A phenylalanine, two places after an arginine, stands out in a long loop near the C-terminus of the target, the putative NADH dehydrogenase/NAD(P)H nitroreductase F9K07_17435 from Pseudomonadota. The binder is a 120-residue nanobody, and both chains are numbered sequentially, with no antibody scheme. Every structure here is a model, and every binding effect is predicted from those models rather than measured.

Target: MIDDVAQDALFRHARSHNGWLDREVSTEQIHALYELLKWGPTSVNCSPARFLFLRTPLARERLRPHLAAGNVEKAMSAPVVVVVGYDLAFYEKVPQLFPHRPQAGAAFEGPQNQAHAEQTAFRNGSLQGAYLMLAARALGLDCGPMSGFDAAGVDATFWPGTQVKTNFLCGLGHGDPQRLFARLPRLTFDEACAIQ

Starting nanobody: QVQLVESGGGLVQPGGSLRLSCAASGFTFSSSGMSWVRQAPGEGFEWVSSIFPDGSTEDGDSAKGRFTTSRDDAKNTLYLQMSNLQPEDTGVYYCATAPLFASKSGLASWGQGTQVTVSS

Modelled complex:
Amino acid sequence: MIDDVAQDALFRHARSHNGWLDREVSTEQIHALYELLKWGPTSVNCSPARFLFLRTPLARERLRPHLAAGNVEKAMSAPVVVVVGYDLAFYEKVPQLFPHRPQAGAAFEGPQNQAHAEQTAFRNGSLQGAYLMLAARALGLDCGPMSGFDAAGVDATFWPGTQVKTNFLCGLGHGDPQRLFARLPRLTFDEACAIQ
Amino acid sequence: QVQLVESGGGLVQPGGSLRLSCAASGFTFSSSGMSWVRQAPGEGFEWVSSIFPDGSTEDGDSAKGRFTTSRDDAKNTLYLQMSNLQPEDTGVYYCATAPLFASKSGLASWGQGTQVTVSS
């Protein structure tokens, strides 16, 4: 079982960050991040998440027109912004990813299955997005997830000619503790849970 | 328990000024970012500005050049100095413990609001 220090880093002390210290995120760290998050579970190993790591200021400026006003400074000041997408054509990789039942992807093909494919890609892409943030925290990085953006604009800019849609954006780096909001409340066990 | 109480609203003529206050309690104000949001009649919420513990601010388009956000950590109080007010600034002004983007996203504790009315 991981110790209390590790649990604190992953959960109890982790924050959503709004500003960043002047420290880079290396290519080695980005690779290590993916090597951890890729083990996150997905239905039929479908792995629909797609990640763009925007490391240069020029790459990040392409986001600016699509951001809600309150997210502009968070995103532009981050050393990396991750565009977290989900691929509606995820089923095309099923023969590679699920080789003992390579035809399992057929359930998602065609216009009659589009809603099922979208739900599957969004659900499992969100699971992989959660693993992105846990993996970052495990490597001593901080996250600033954002949902305030024009998704159609981001998709057209960063996923042209694909069936990938943007799930959320995530600043990645070393968070500035002087640029945090207060921690939000959580539901109690009895409000969110029942044991049966 | 977090409590936020806005005050300082009122009726003002176009071009006028108001200073809004937000008294905060129930959390460590000095280590927390704070925001002002507003809601015009019949509209959704608009982010006005945020201020962080280091004193840095982020302003929405409506606030740039006209509104100044400040904090007094000794008094646990957030301020919004509004100048050159126009009828479009009419609405209920809320302070909040996090930024608010549209009506339901990222809700934090926020107050009951203070009414600002700009009319001739």

That phenylalanine is the target's F181. The starting nanobody has no reliable modelled placement on the target, and it serves as the first template, meaning the best design so far. Swaps always refer to binder residues. They come in pairs, so an outcome belongs to both together.

Trial 1 combines S35R in CDR1 with S56N in CDR2. In simulations of the complex, this variant is predicted to bind less favorably than the template. The swaps add a long cation and a small amide, but neither design settles into a dependable position, so there are no contacts to explain the drop.

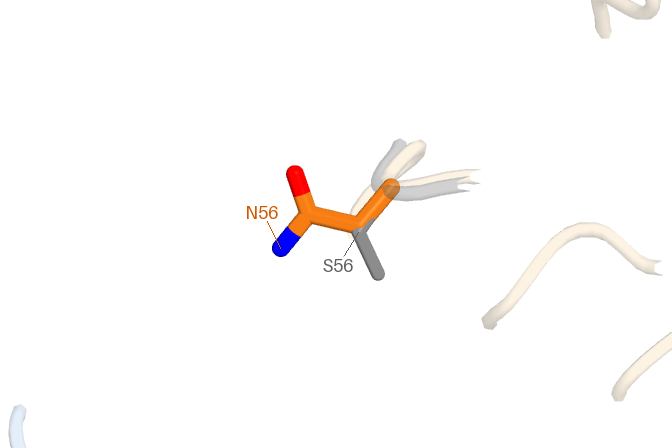
S56N with the old binder laid onto the new pose, old side chain gray and new one orange; target residues, blue in these close-ups, are too distant to appear. Throughout, dashed lines are the polar contacts of just the one model drawn; a bond that most other predictions lack is treated as absent in the text.

Trial 2, E58H in CDR2 with L107F in CDR3, behaves as a compromised binder in the predictions. An acid and an aliphatic side chain both give way to rings. The placement is uncertain before and after, leaving the cause open, and both swaps are dropped.

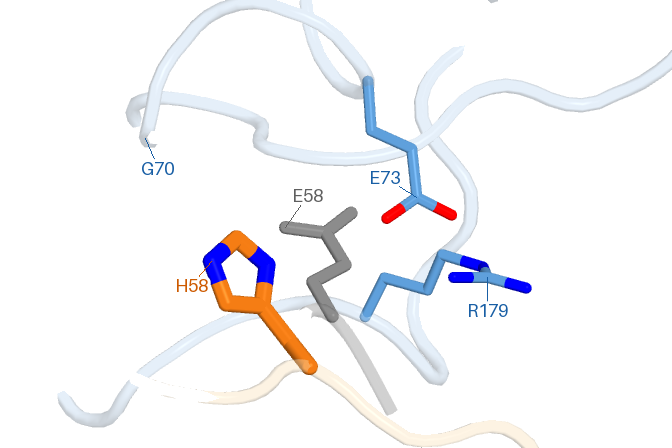
E58H with the target's G70, E73 and R179.

Trial 3 puts P99L and F101S into CDR3. It would seem that they leave predicted affinity lower. Losing a proline should loosen the loop, and serine removes a large hydrophobic surface, but again there is no trustworthy interface to read. The starting sequence remains the template.

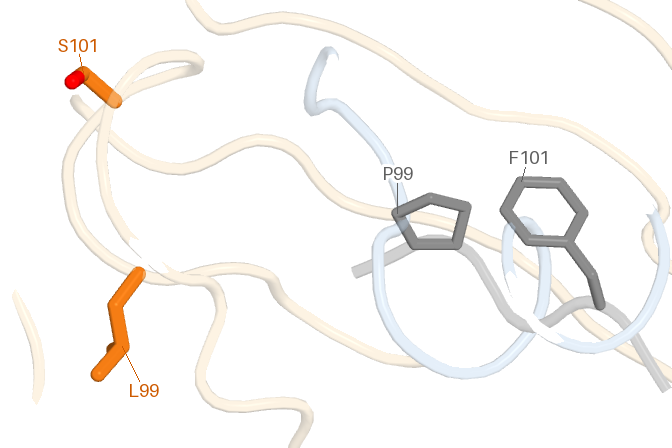
P99L and F101S, the old binder laid onto the new pose, with no target residue near enough to draw.

Trial 4 pairs S56F in CDR2 with F101E in CDR3, and the binder's predicted hold on the target is far stronger. A defined complex now appears. The binder's F56 lies against the target's E73 and R179, while its E101 rests against the target's G148. A phenyl ring suits the methylene stretches of long charged side chains, and a glutamate plausibly suits a glycine-containing loop with accessible backbone. Both swaps go into the template.

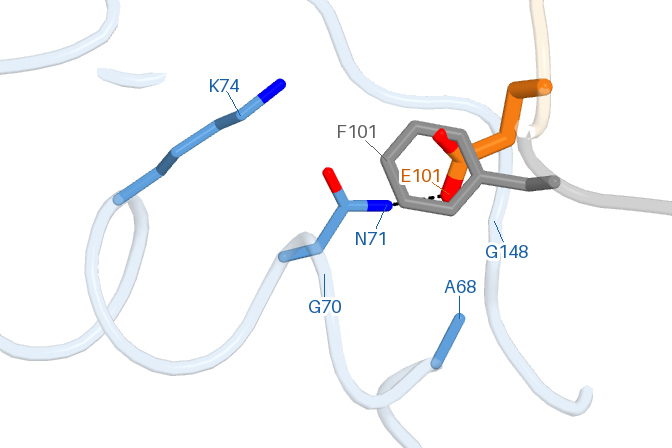
F101E among the target's A68, G70, N71, K74 and G148.

Trial 5 tries G33M in CDR1 and F56D in CDR2. The predicted consequence is greatly weakened binding, and the complex loses its definition. In the template, G33 makes a main-chain hydrogen bond with the backbone of the target's L180, a close approach that methionine could obstruct. Aspartate at 56 gives up the ring and would bring a negative charge toward the target's E73. Either could be responsible.

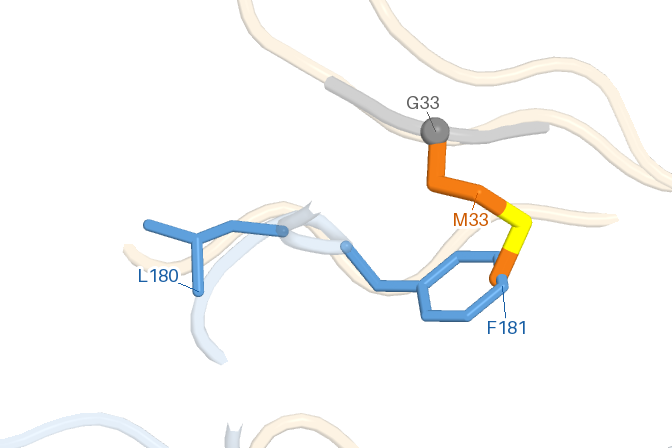
G33M overlaid on the earlier pose, beside the target's L180 and F181.

Trial 6 makes D54E in CDR2 and P99I in CDR3. The simulated variant is expected to bind far less favorably than the template and cannot be placed reliably. The binder's D54 had formed a salt bridge with the target's R179 and leaned on Q178, despite the like charge of D176 nearby. Glutamate keeps the charge but may reach too far. Isoleucine, meanwhile, replaces the rigid proline ring that sat against the target's F181.

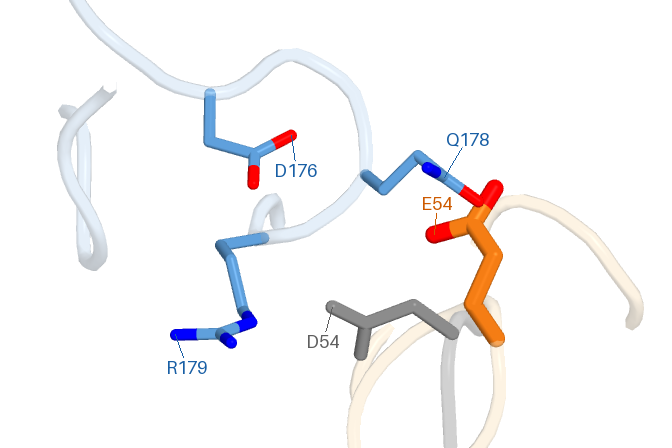
D54E overlaid on the earlier pose, with the target's D176, Q178 and R179.

Trial 7, F56P in CDR2 with T97P in CDR3, behaves as a severely compromised binder in the models, with no settled orientation. Proline cannot match the reach of F56 toward the target's E73 and R179. T97 only grazed the target's F181 and A182, so any harm there more likely comes from constraining the backbone at the base of CDR3.

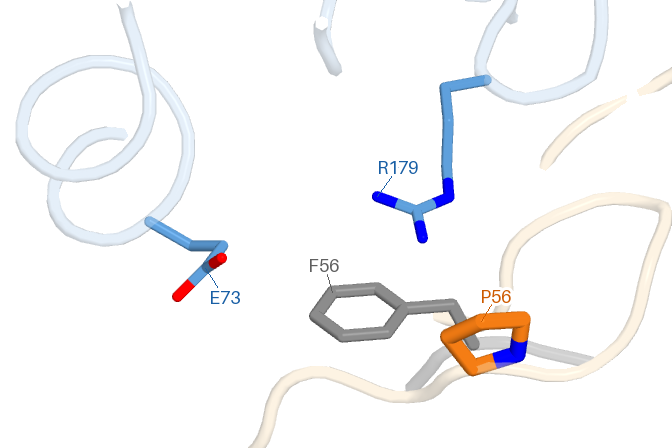
F56P overlaid on the earlier pose, next to the target's E73 and R179.

Trial 8 brings F56Q in CDR2 and A102L in CDR3, which would seem to leave predicted affinity much lower. This variant does keep a defined pose. Q56 hydrogen-bonds to the target's R179 but loses the ring's packing, and the salt bridge to R179 passes from the binder's D54 to its E58. L102 only brushes the target's L184, as alanine did. My inference is that a new hydrogen bond is poor compensation for the aromatic surface, though the leucine may contribute to the loss.

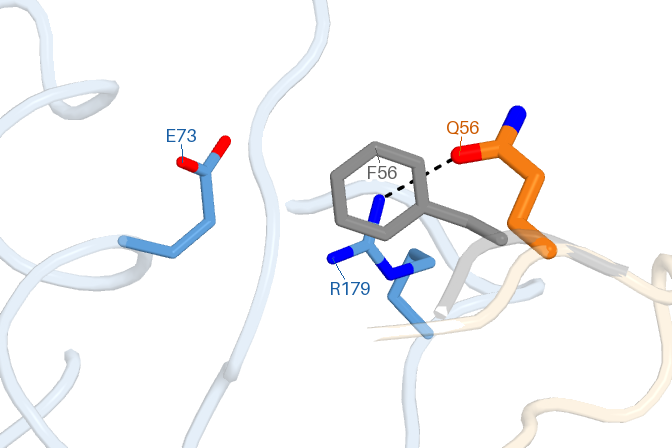
F56Q with the target's E73 and R179.

Trial 9 has F52Y in CDR2 and P99G in CDR3, and the modelled hold on the target is far weaker. No credible arrangement survives. The binder's F52 had nestled among the target's N18, R179, L180 and F181, where even an added hydroxyl may not fit. Glycine at 99 removes the ring that met the target's F181 and should make CDR3 floppier.

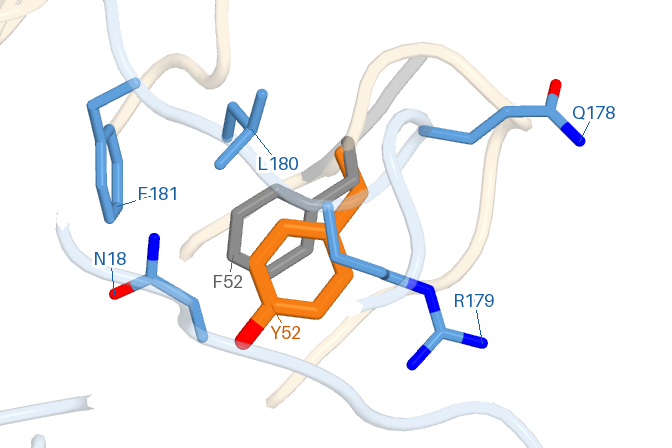
F52Y overlaid on the earlier pose, among the target's N18, Q178, R179, L180 and F181.

Trial 10 changes two CDR2 residues, F52I and D54H. The computed consequence is sharply weakened binding, with the placement again uncertain. Isoleucine is hydrophobic but lacks the flat face that F52 offered the target's loop, and histidine gives up the negative charge that paired with the target's R179. Both swaps alter partners of that same arginine.

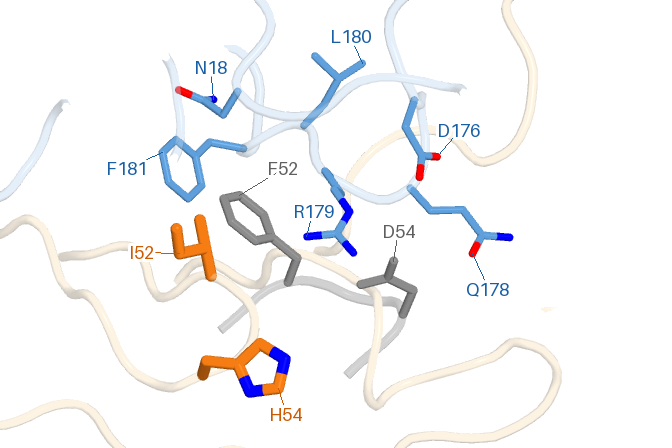
F52I and D54H with the target's N18, D176, Q178, R179, L180 and F181.

Trial 11 introduces E58R in CDR2 and A108N in CDR3. In simulation, the variant is predicted to bind far less favorably and loses its defined position. The binder's E58 lay against the target's E73, acid beside acid, so a charge reversal looks attractive on paper. However, the target's K74 and R179 are also in this region and might repel an arginine. A108 had only marginal contact with the target's L184, but asparagine could disturb CDR3. The trial 4 design stays the template.

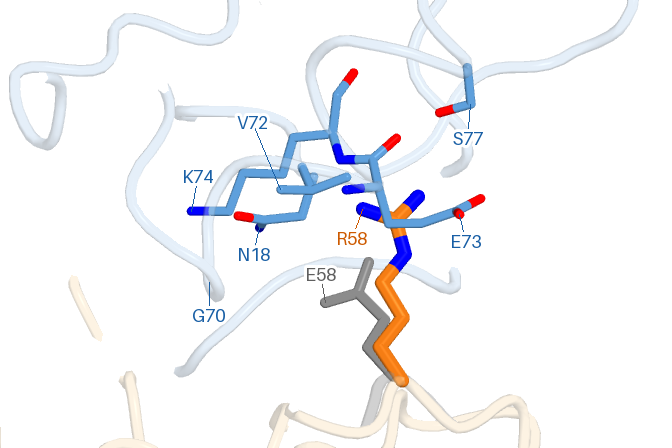
E58R overlaid on the earlier pose, near the target's N18, G70, E73 and K74.

Trial 12, S32F in CDR1 with P53S in CDR2, behaves as an improved binder in the predictions. Where S32 met only the target's A182, F32 spreads across L180, F181 and A182, a good hydrophobic match. P53 had skimmed the target's Q178 and L180, whereas S53 hydrogen-bonds to the Q178 backbone. Proline has neither a backbone NH nor a hydroxyl to offer. Some packing is lost, between the binder's F52 and the target's L180 and between the binder's E101 and the target's G148, but the gains apparently outweigh it. Both swaps are carried forward.

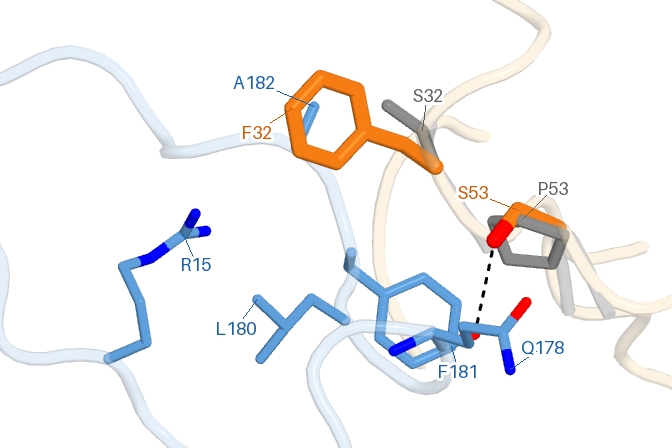
S32F and P53S with the target's R15, Q178, L180, F181 and A182.

Trial 13 tests S35Y in CDR1 and S53T in CDR2. These would seem to leave computed affinity far lower, and the pose becomes unreliable. S35 sat just within reach of the target's F181, perhaps with too little room for a tyrosine. Threonine retains a hydroxyl, but its extra methyl could upset the hydrogen bonding of S53 to the target's Q178 backbone.

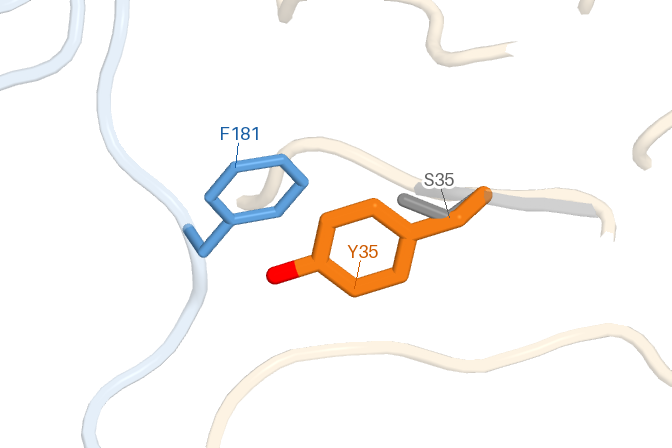
S35Y overlaid on the earlier pose, beside the target's F181.

Trial 14 couples G33V in CDR1 with S53N in CDR2, and the predicted hold is much weaker, with no clear docking position. Both original residues hydrogen-bonded to the target's backbone, G33 at L180 and S53 at Q178. Larger side chains plausibly push the chains apart, a reading that also fits methionine at 33 and threonine at 53.

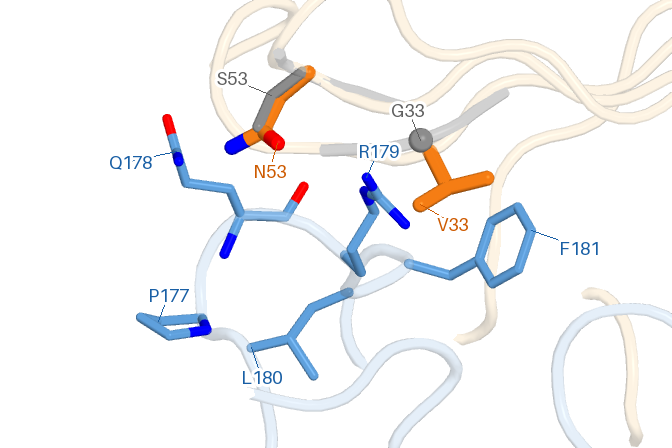
G33V and S53N overlaid on the earlier pose, along the target's P177 to F181.

Trial 15 makes S31Y in CDR1 and E101S in CDR3. The modelled consequence is heavily weakened binding, without a dependable complex. S31 made only glancing contact with the target's L180. E101, in this template, hydrogen-bonds to the target's S147 side chain and to the backbone of S147 and G148. Serine is probably too short to replace that carboxylate, although the bulky tyrosine cannot be ruled out.

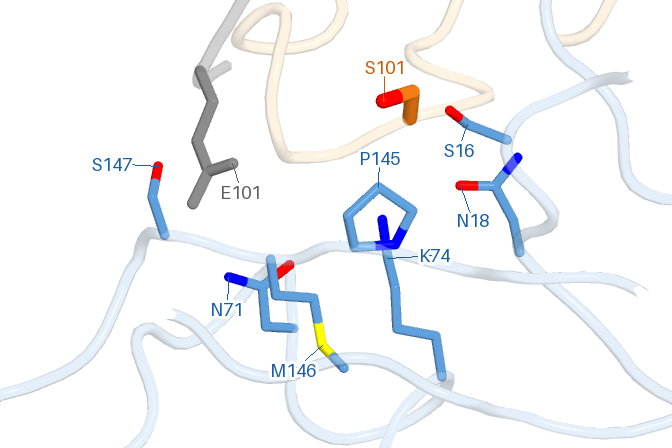
E101S overlaid on the earlier pose, near the target's N71, K74, M146 and S147.

Trial 16 places T97Y and A108G in CDR3. In the simulated complex, this variant is predicted to bind more favorably than the template. T97 had hardly reached the target's F181 and A182, while Y97 lies firmly against A182 and L184, extending the hydrophobic contact along the loop. G108 gives up alanine's faint touch on L184 and has no persistent target contact. It may make room for the tyrosine, but that is a guess. Both swaps join the template.

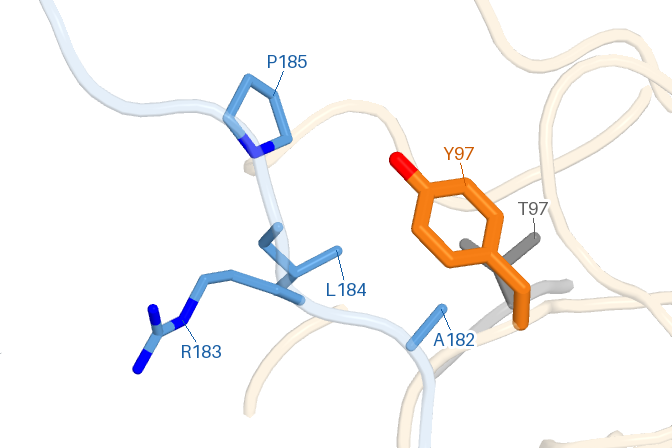
T97Y with the target's A182, R183, L184 and P185.

Trial 17, F52P in CDR2 with Y97E in CDR3, behaves as a badly compromised binder in the models and has no convincing placement. Proline removes the ring that contacted the target's N18, R179 and F181. Glutamate offers a charge to the nonpolar A182 and L184, which Y97 had covered. Neither swap is kept.

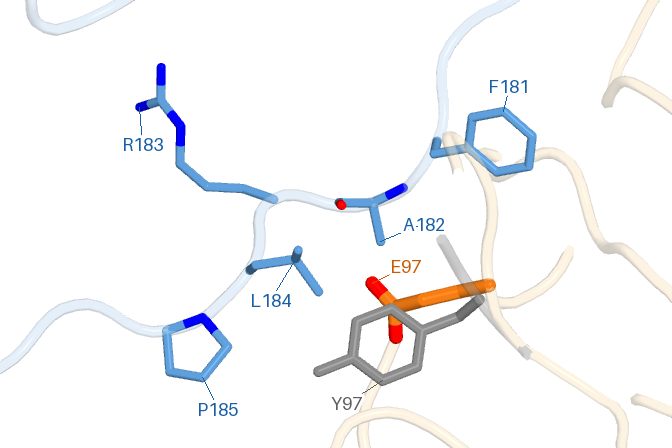
Y97E overlaid on the earlier pose, along the target's F181 to P185.

The best design overall is the trial 16 variant, carrying S32F, P53S, S56F, T97Y, F101E and A108G. It is predicted to bind far better than the start, though its modelled interface is only moderately confident.

Final nanobody: QVQLVESGGGLVQPGGSLRLSCAASGFTFSSFGMSWVRQAPGEGFEWVSSIFSDGFTEDGDSAKGRFTTSRDDAKNTLYLQMSNLQPEDTGVYYCAYAPLEASKSGLGSWGQGTQVTVSS

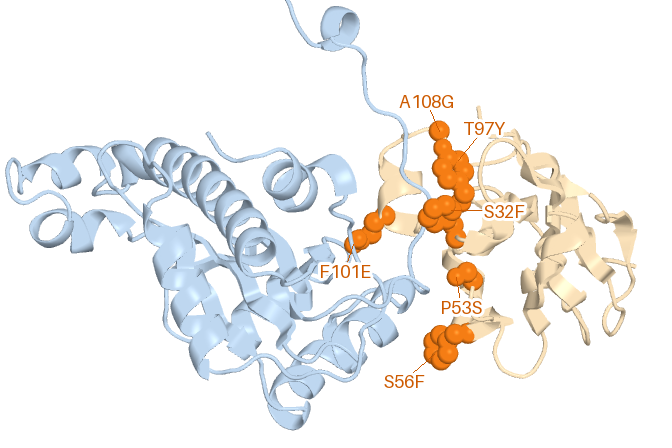
The whole final complex, target pale blue and binder pale orange, with side chains that differ from the start as orange spheres.

What the predictions favor for this target is a binder that follows the loop from Q178 to L184 with aromatic side chains. The binder's F32 covers L180 to A182, F52 meets N18, R179 and F181, F56 spans E73 and R179, and Y97 covers A182 and L184. The binder's P99 adds contact with the target's F181, A98 with L184, and framework W47 with A69 and G70. Between the rings, small residues seem to suit, with G33 and S53 pairing with the target's backbone at L180 and Q178.

The models also favor two acids on the binder: a short one at 54 for the target's R179, and a glutamate at 101, which in the final design hydrogen-bonds to the target's N71 and the S147 and G148 loop. They argue against added bulk at 33, 35 or 53, replacing F52 or P99, losing the rings at 56 or 97, and assuming that reversing the charge at 58 will help. Since no swap is tested alone, each of these preferences is an inference from paired changes.